# Nanobody designs against a Spirosoma Dabb family protein

The target, a Dabb family protein from Spirosoma or one domain of it: MFVHTVFFWLHHPESQDDHTALRAGLETLKAVTEITTVYIGTPAETRRPVIDHSYDFALTLVFADQAAHDVYQTHPVHLAFVDKCAHLWQRVQIYDAVS

The starting nanobody (VHH): EVQLVESGGGLVQPGGSLRLSCAASGRTDTIRGMAWFRQAPGQEREFVAGIRIVLGKTLYADSVRGRFTNSRDNSKNTLYLQMNSLRAEDTAVYYCAAEYFIYNLDEFREEDFDYWGQGTLVTVSS

Here is the predicted structure of the unmutated complex.
């Protein structure tokens, strides 16, 4: 199992229109058949010092293996998501894990 | 897979000009960013200039702004770097790099690039 977790920081975190646009873009990723599980979230209200709540969206994608993840990276749906939405974020942070 | 081939390096006097080329081949439809990096002897590789292909946004390092121009030939998948008013400190091996994702809208970081060329040497010396 390969777990691909992505955190997004928006250029304009105060903009509801930008939040809506990024969420809609993230939802389109559900069409990629190589993905077993999709979670789209925002920071929880937890506030311990170890908790980074500075991001605006969290995306978790579960794949059967790294080969499925690699197909996703250049998949037309993923490329279209980047083309449509990358102007919305300031930066992205990724953590990949295996089980 | 994407292959990158740089050309156009050489010896030039201070104040002179060179134009570097980076020809991309293979799955070039997946590329979303291209950039030039350079590495002088004994130094870390540094960003020079880059372009967000679909967004059309061009970024420059402060040390080259106003002297270097990044451009792309849409029909040939070729990135160009026009280098004017060259200085001794511009002496380096220049590398072309390409990425298929946009990690930072306002910054190109070396670790974000998926594909690299072999480099072309630029020497600025009298």

The site combines a helical face of the target, running from Thr74 to His87, with the adjoining Trp89, the Gln90–Ile94 strand and the loop residue His11. The binder's CDR1 and CDR2 meet the helical face, while CDR3 spans both helix and strand. Numbering is sequential along each chain and follows no antibody scheme. Every structure and outcome described here is computed, and none is measured.

## Design 1

The predicted effect of p.Thr30Pro/p.Tyr103Asn is strongly negative. In the starting binder, Thr30 of CDR1 rests against target Thr74, while Tyr103 of CDR3 pairs its backbone with Val92 and lies against Ile94. The variant cannot be placed reliably. Proline may distort CDR1, or asparagine may cover Ile94 poorly. The start remains the working design.

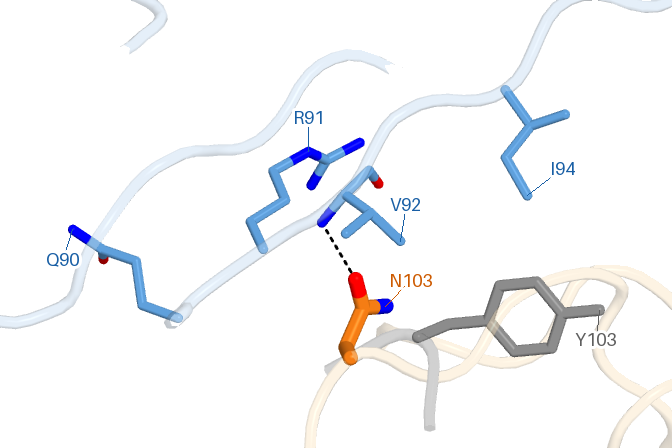
p.Tyr103Asn beside target Gln90, Arg91, Val92 and Ile94, with the old side chain gray, the new one orange and target residues blue. Throughout, dashed lines are the polar contacts of just the one model drawn; the text follows the consensus of the predictions, so the two can differ.

## Design 2

p.Val54Ala is predicted to be neutral. In CDR2, valine sits against target Asp83, which the shorter alanine only grazes. Binder Asn104 also loses contact with target Arg91. Neither contact appears decisive here, and the change is not kept.

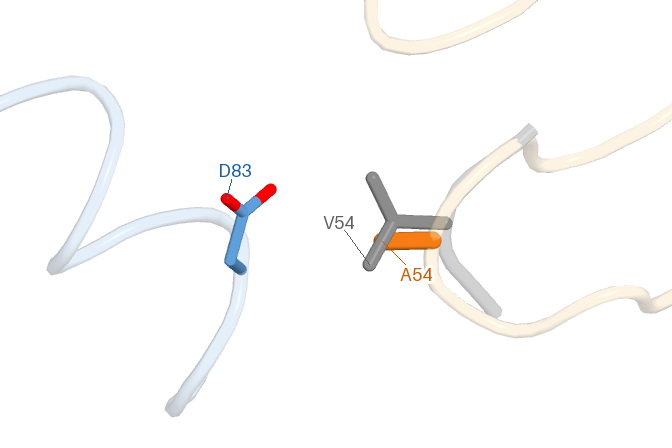
p.Val54Ala beside target Asp83.

## Design 3

p.Arg32His/p.Arg109Trp is predicted to weaken binding greatly. Arg32 of CDR1 lies against target Leu79 and forms a salt bridge with Asp83, whereas Arg109 of CDR3 has no stable contact. No dependable binding mode emerges. Shorter, mostly uncharged histidine probably cannot replace the bridge, though tryptophan may also disturb CDR3. Both changes are dropped.

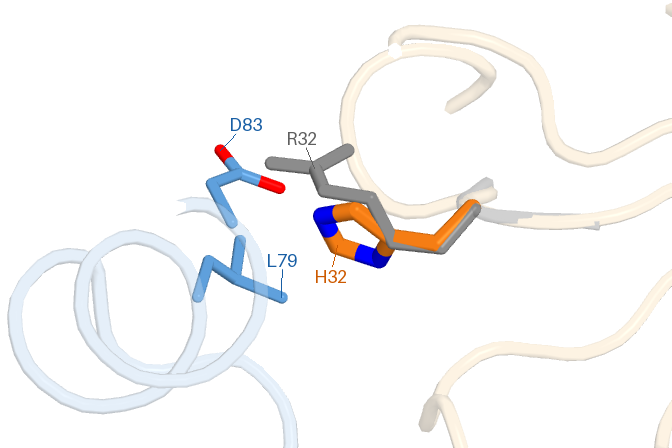
p.Arg32His near target Leu79 and Asp83, with the variant overlaid on the earlier design's pose.

## Design 4

For p.Leu55Phe/p.Leu105Thr, the predicted effect is positive. In CDR2, Leu55 only brushes target Asp83 and His87, while the broader phenylalanine settles against Ala86 and His87.

In CDR3, Leu105 contacts target His11 and His87 and pairs its backbone with Gln90. Threonine keeps that pairing, rests against Trp89, and adds hydrogen bonds to His11 and the backbone of Trp89 and Gln90. Binder Asp106 also gains a hydrogen bond to Gln90. A small hydroxyl-bearing residue seems suited to this polar spot, although either change could account for the gain. This becomes the working design.

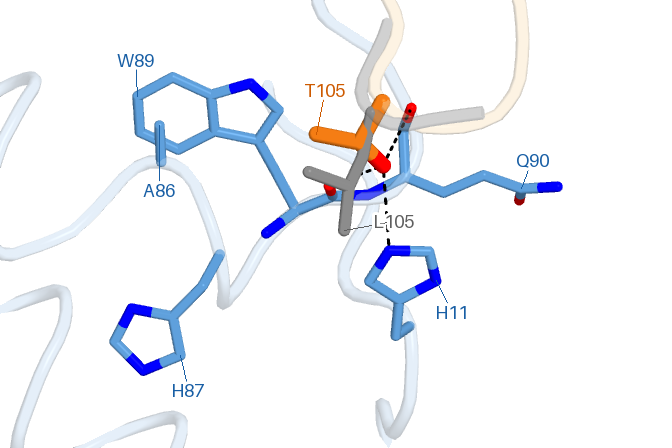
p.Leu105Thr among target His11, Ala86, His87, Trp89 and Gln90.

## Design 5

p.Arg32Leu is predicted to be highly deleterious, and the complex is no longer modelled with confidence. Leucine could in principle suit target Leu79, but it offers Asp83 no charge. Since this change stands alone, it points to the arginine itself, which stays.

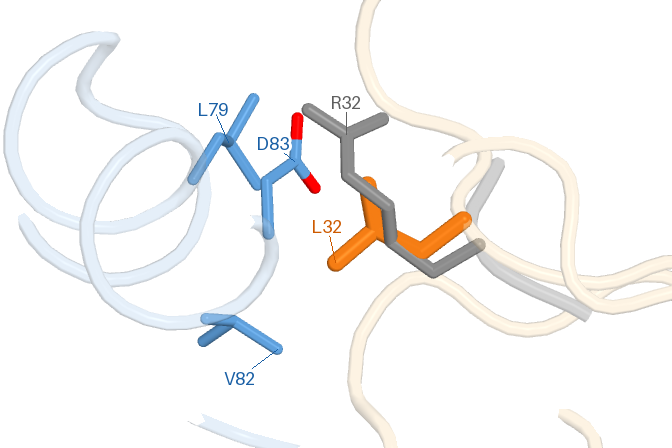
p.Arg32Leu near target Leu79, Val82 and Asp83.

## Design 6

p.Arg32Thr also has a strongly negative predicted effect, leaving the binder's placement uncertain. Threonine is polar but short and neutral, so it probably replaces neither the reach to target Leu79 nor the bridge to Asp83. The working design stands.

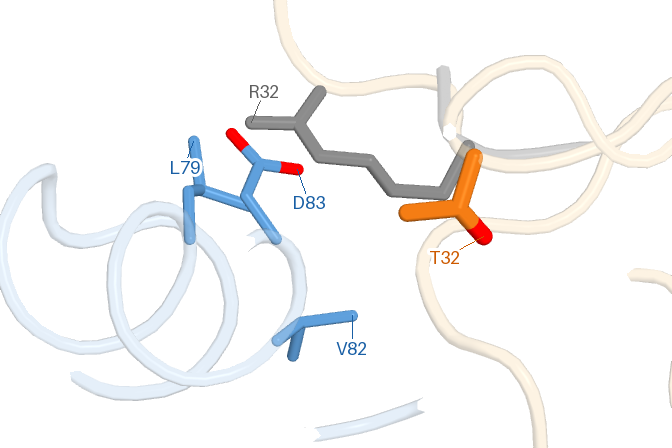
p.Arg32Thr near target Leu79, Val82 and Asp83, with the variant overlaid on the earlier design's pose.

## Design 7

p.Thr105Ser/p.Asp106Asn is predicted to weaken binding sharply. The original CDR3 residues hydrogen-bond to target His11, Trp89 and Gln90, and the variant has no trustworthy pose. Serine keeps the hydroxyl but lacks the methyl group that may orient it, while asparagine removes the neighbouring charge. These effects cannot be separated, and neither change is kept.

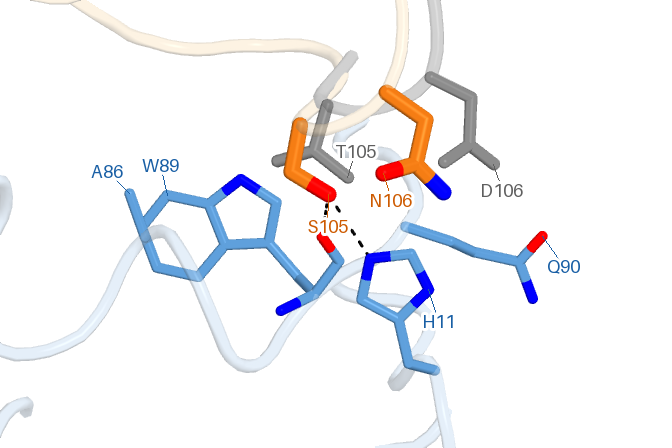
p.Thr105Ser/p.Asp106Asn near target His11, Ala86, Trp89 and Gln90.

## Design 8

The prediction for p.Tyr100Phe/p.Asn104Leu is strongly negative. In CDR3, Tyr100 lies against target Gln73 and Thr74, and Asn104 against Arg91. Both changes strip polar groups from beside polar partners, which may explain why no convincing complex forms in the model. The pair is discarded.

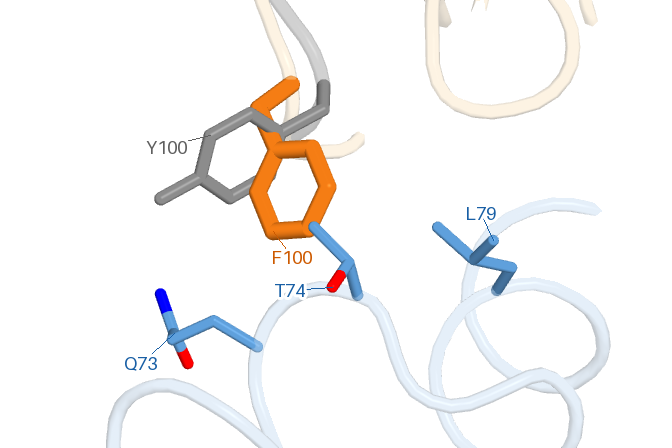
p.Tyr100Phe near target Gln73, Thr74 and Leu79, with the variant overlaid on the earlier design's pose.

## Design 9

p.Tyr100Leu/p.Phe101Val is predicted to be highly deleterious. Binder Phe101 nestles among target His78, Val82, Trp89 and Val92, and the variant cannot be positioned reliably. Valine would probably leave much of this largely hydrophobic pocket empty, but losing the Tyr100 ring beside Gln73 and Thr74 may matter too. Both aromatics stay.

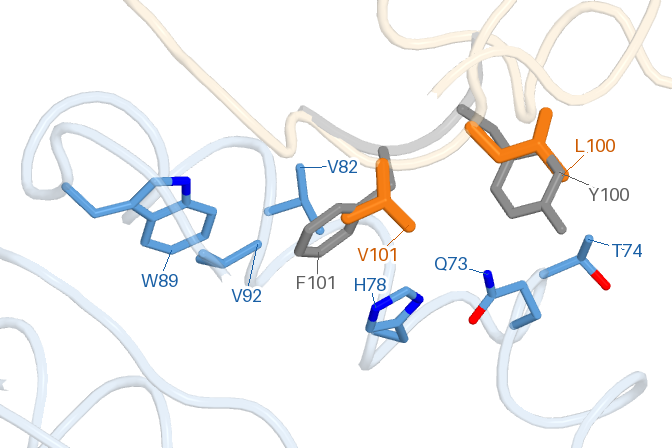
p.Tyr100Leu/p.Phe101Val near target Gln73, Thr74, His78, Val82, Trp89 and Val92.

## Design 10

p.Asp29Ser/p.Phe55Leu is predicted to weaken binding. In CDR1, Asp29 just reaches target Leu79, and serine makes no lasting contact. In CDR2, leucine only skims the Ala86 and His87 surface that phenylalanine covers. Losing the ring is the likelier cause, though it is not isolated. The working design is unchanged.

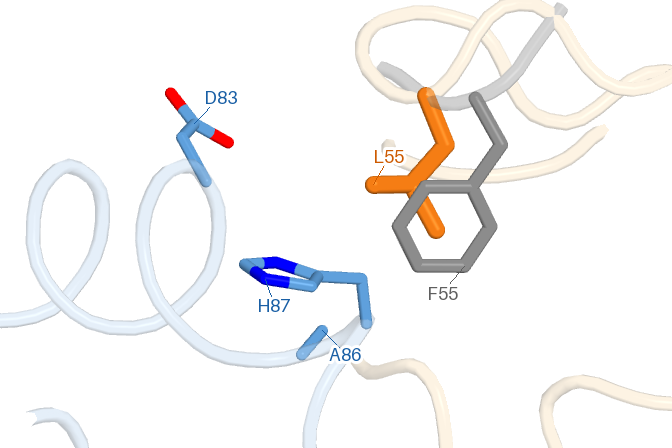
p.Phe55Leu near target Asp83, Ala86 and His87.

## Design 11

p.Tyr100Gln/p.Asp106His has a large negative predicted effect, with no well-defined binding mode. Glutamine removes the CDR3 ring beside target Gln73 and Thr74, and histidine replaces the carboxylate at the position that hydrogen-bonds to Gln90. Either could be responsible, and neither is carried forward.

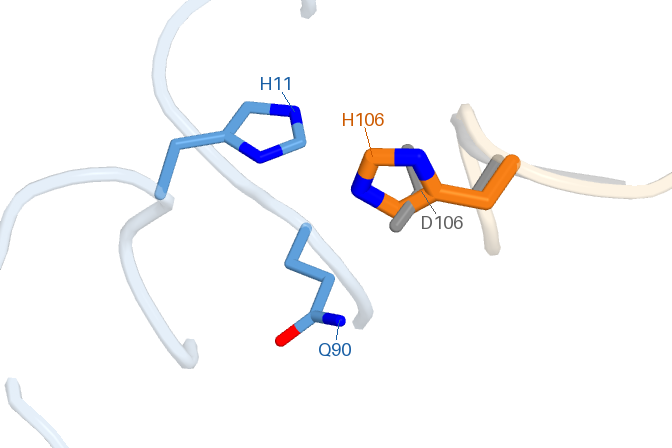
p.Asp106His near target His11 and Gln90, with the variant overlaid on the earlier design's pose.

## Design 12

p.Val54Ala, now made alongside Phe55 and Thr105, is predicted to be beneficial. As in design 2, alanine touches target Asp83 more lightly than valine, so the contacts do not explain the gain. A smaller residue may give the adjacent binder Phe55 more room. Alanine joins the working design, showing that a neutral change can merit another test once its surroundings differ.

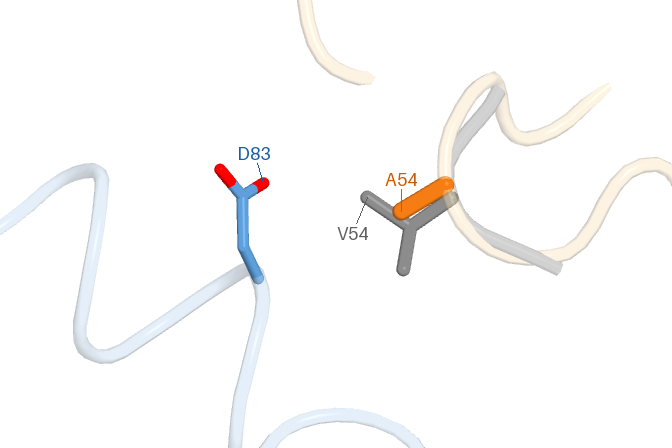
p.Val54Ala next to target Asp83.

## Design 13

p.Ile102Pro/p.Phe113Val is predicted to strengthen binding. Like isoleucine, Pro102 in CDR3 lies against target Val82 and Ala86 and makes a backbone hydrogen bond to Trp89. Neither residue at binder position 113 contacts the target consistently. Binder Thr30 loses a contact with target Leu79, and Tyr100 loses its contact and hydrogen bond with Gln73.

Nothing in these contacts accounts for the gain. Proline may hold CDR3 in its bound shape, but Val113 could contribute as well. Both enter the working design.

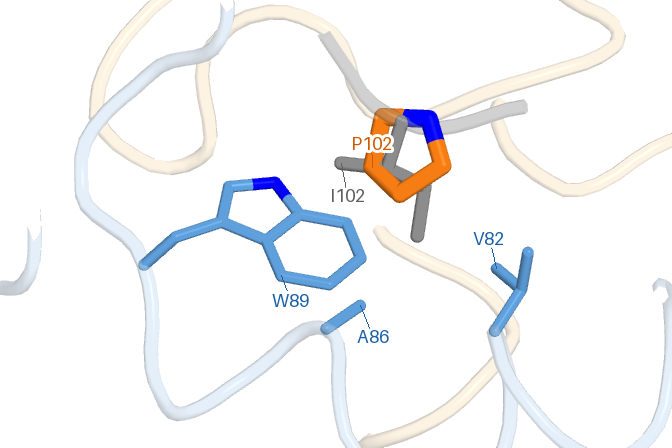
p.Ile102Pro against target Val82, Ala86 and Trp89.

## Design 14

The predicted effect of p.Thr30Ile is positive. This CDR1 position rests against target Thr74 before and after the change. Isoleucine retains threonine's branched shape and adds nonpolar surface, which plausibly improves the fit. It is adopted into the working design.

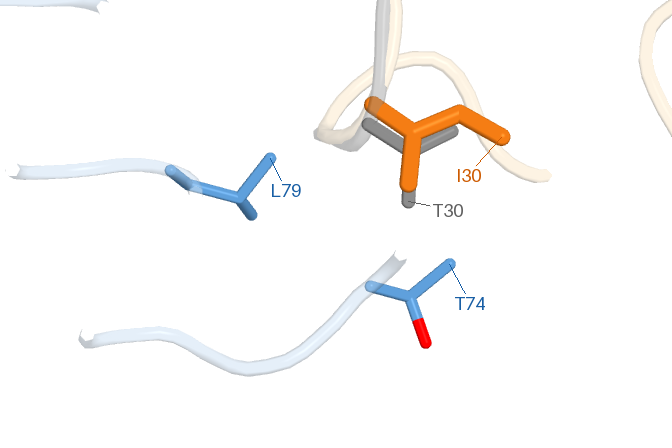
p.Thr30Ile near target Thr74 and Leu79.

## Design 15

p.Arg32Pro is predicted to be severely deleterious. Binder Arg32 now lies along target Leu79 and Val82 while bridging to Asp83, and proline retains only a faint contact with Val82. The lost reach and charge are the likely cause, perhaps compounded by strain in CDR1. Arginine is retained.

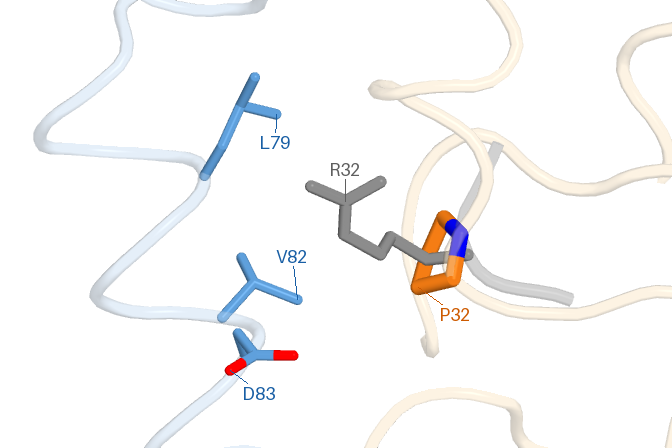
p.Arg32Pro near target Leu79, Val82 and Asp83.

## Design 16

p.Thr105Leu, which restores the starting residue, is predicted to weaken binding greatly. Leucine lies against target Ala86 and His87, giving up the hydrogen bonds to His11, Trp89 and Gln90, including the backbone pairing. Binder Asn104 shifts from target Arg91 to Gln90, Asp106 loses its bond to Gln90, and Arg32 leaves Val82.

This single change shows that Thr105 matters in its own right, probably by securing CDR3 to the strand. Threonine stays.

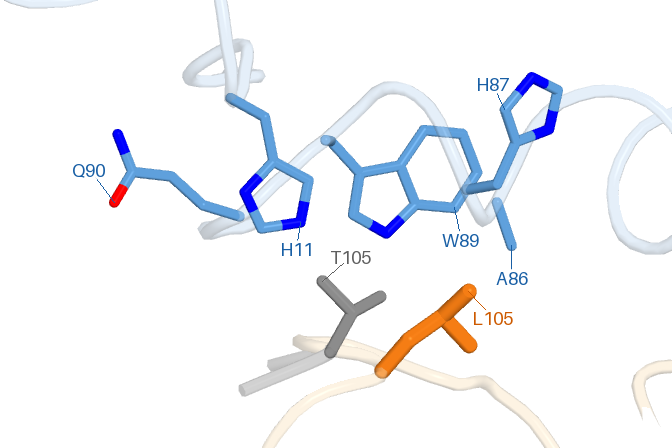
p.Thr105Leu among target His11, Ala86, His87, Trp89 and Gln90.

## Design 17

For p.Thr105Lys, the predicted effect is strongly negative. Lysine touches target His11 and Gln90 and keeps the backbone pairing, but loses threonine's other hydrogen bonds. Binder Ala54, Tyr103 and Asn104 also loosen from target Asp83, Val92 and Arg91, respectively. Polarity alone seems insufficient, since a long side chain cannot readily bond so close to the backbone. The change is dropped.

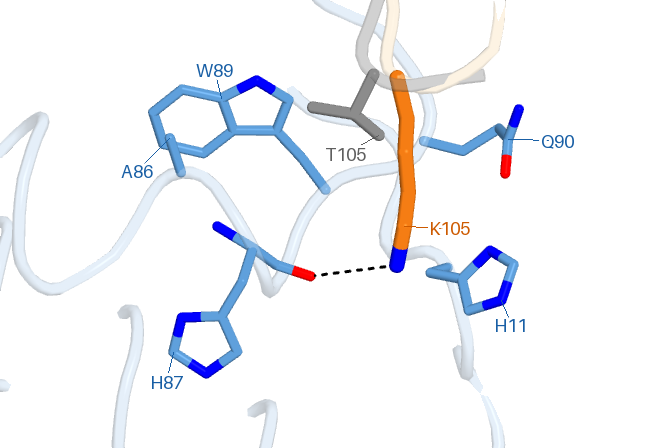
p.Thr105Lys among target His11, Ala86, His87, Trp89 and Gln90.

## Design 18

p.Arg32Asn is predicted to be deleterious. Asparagine only grazes target Val82, losing both the Leu79 contact and the Asp83 salt bridge. The penalty is smaller than for other replacements here, for reasons the contacts do not reveal. The working design keeps arginine.

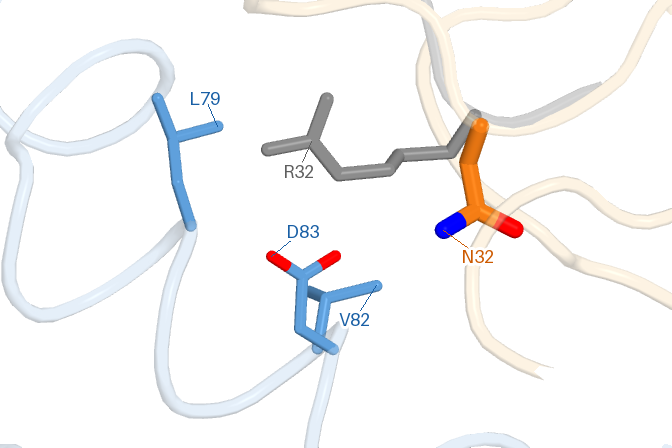
p.Arg32Asn near target Leu79, Val82 and Asp83.

## The best design and what the target wants

The best is design 14: EVQLVESGGGLVQPGGSLRLSCAASGRTDIIRGMAWFRQAPGQEREFVAGIRIAFGKTLYADSVRGRFTNSRDNSKNTLYLQMNSLRAEDTAVYYCAAEYFPYNTDEFREEDVDYWGQGTLVTVSS

It carries p.Thr30Ile/p.Val54Ala/p.Leu55Phe/p.Ile102Pro/p.Leu105Thr/p.Phe113Val. Its interface is modelled with confidence, and it is predicted to bind far better than the start.

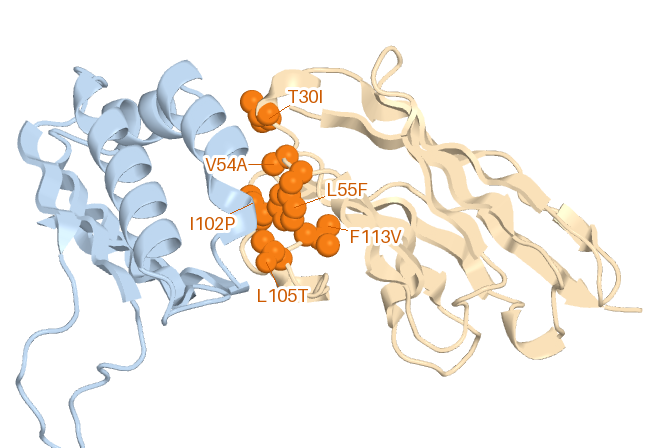
The final complex, with the target pale blue, the binder pale orange and side chains that differ from the start as orange spheres.

The predictions most clearly favor two binder residues. Arg32 supplies a long, positively charged side chain that crosses target Leu79 and Val82 to reach Asp83. Thr105 supplies a compact, hydroxyl-bearing one beside His11, Trp89 and Gln90. Shorter, uncharged residues at 32 and leucine or lysine at 105 are disfavored.

Along the helical face, the predictions favor nonpolar binder residues: Ile30 against Thr74, a small Ala54 beside Asp83, and Phe55 over Ala86 and His87. Pro102 suits Val82 and Ala86, although its benefit is not separated from that of Val113.

The rest of the CDR3 contact region is best preserved. Phe101 fills the pocket formed by target His78, Val82, Trp89 and Val92. Tyr103 pairs with the strand and covers Ile94, Asn104 meets Arg91, and Asp106 hydrogen-bonds to Gln90. Every design that replaces one of these or Tyr100 is predicted to be much weaker, but each carries a second change, so their individual importance remains an inference.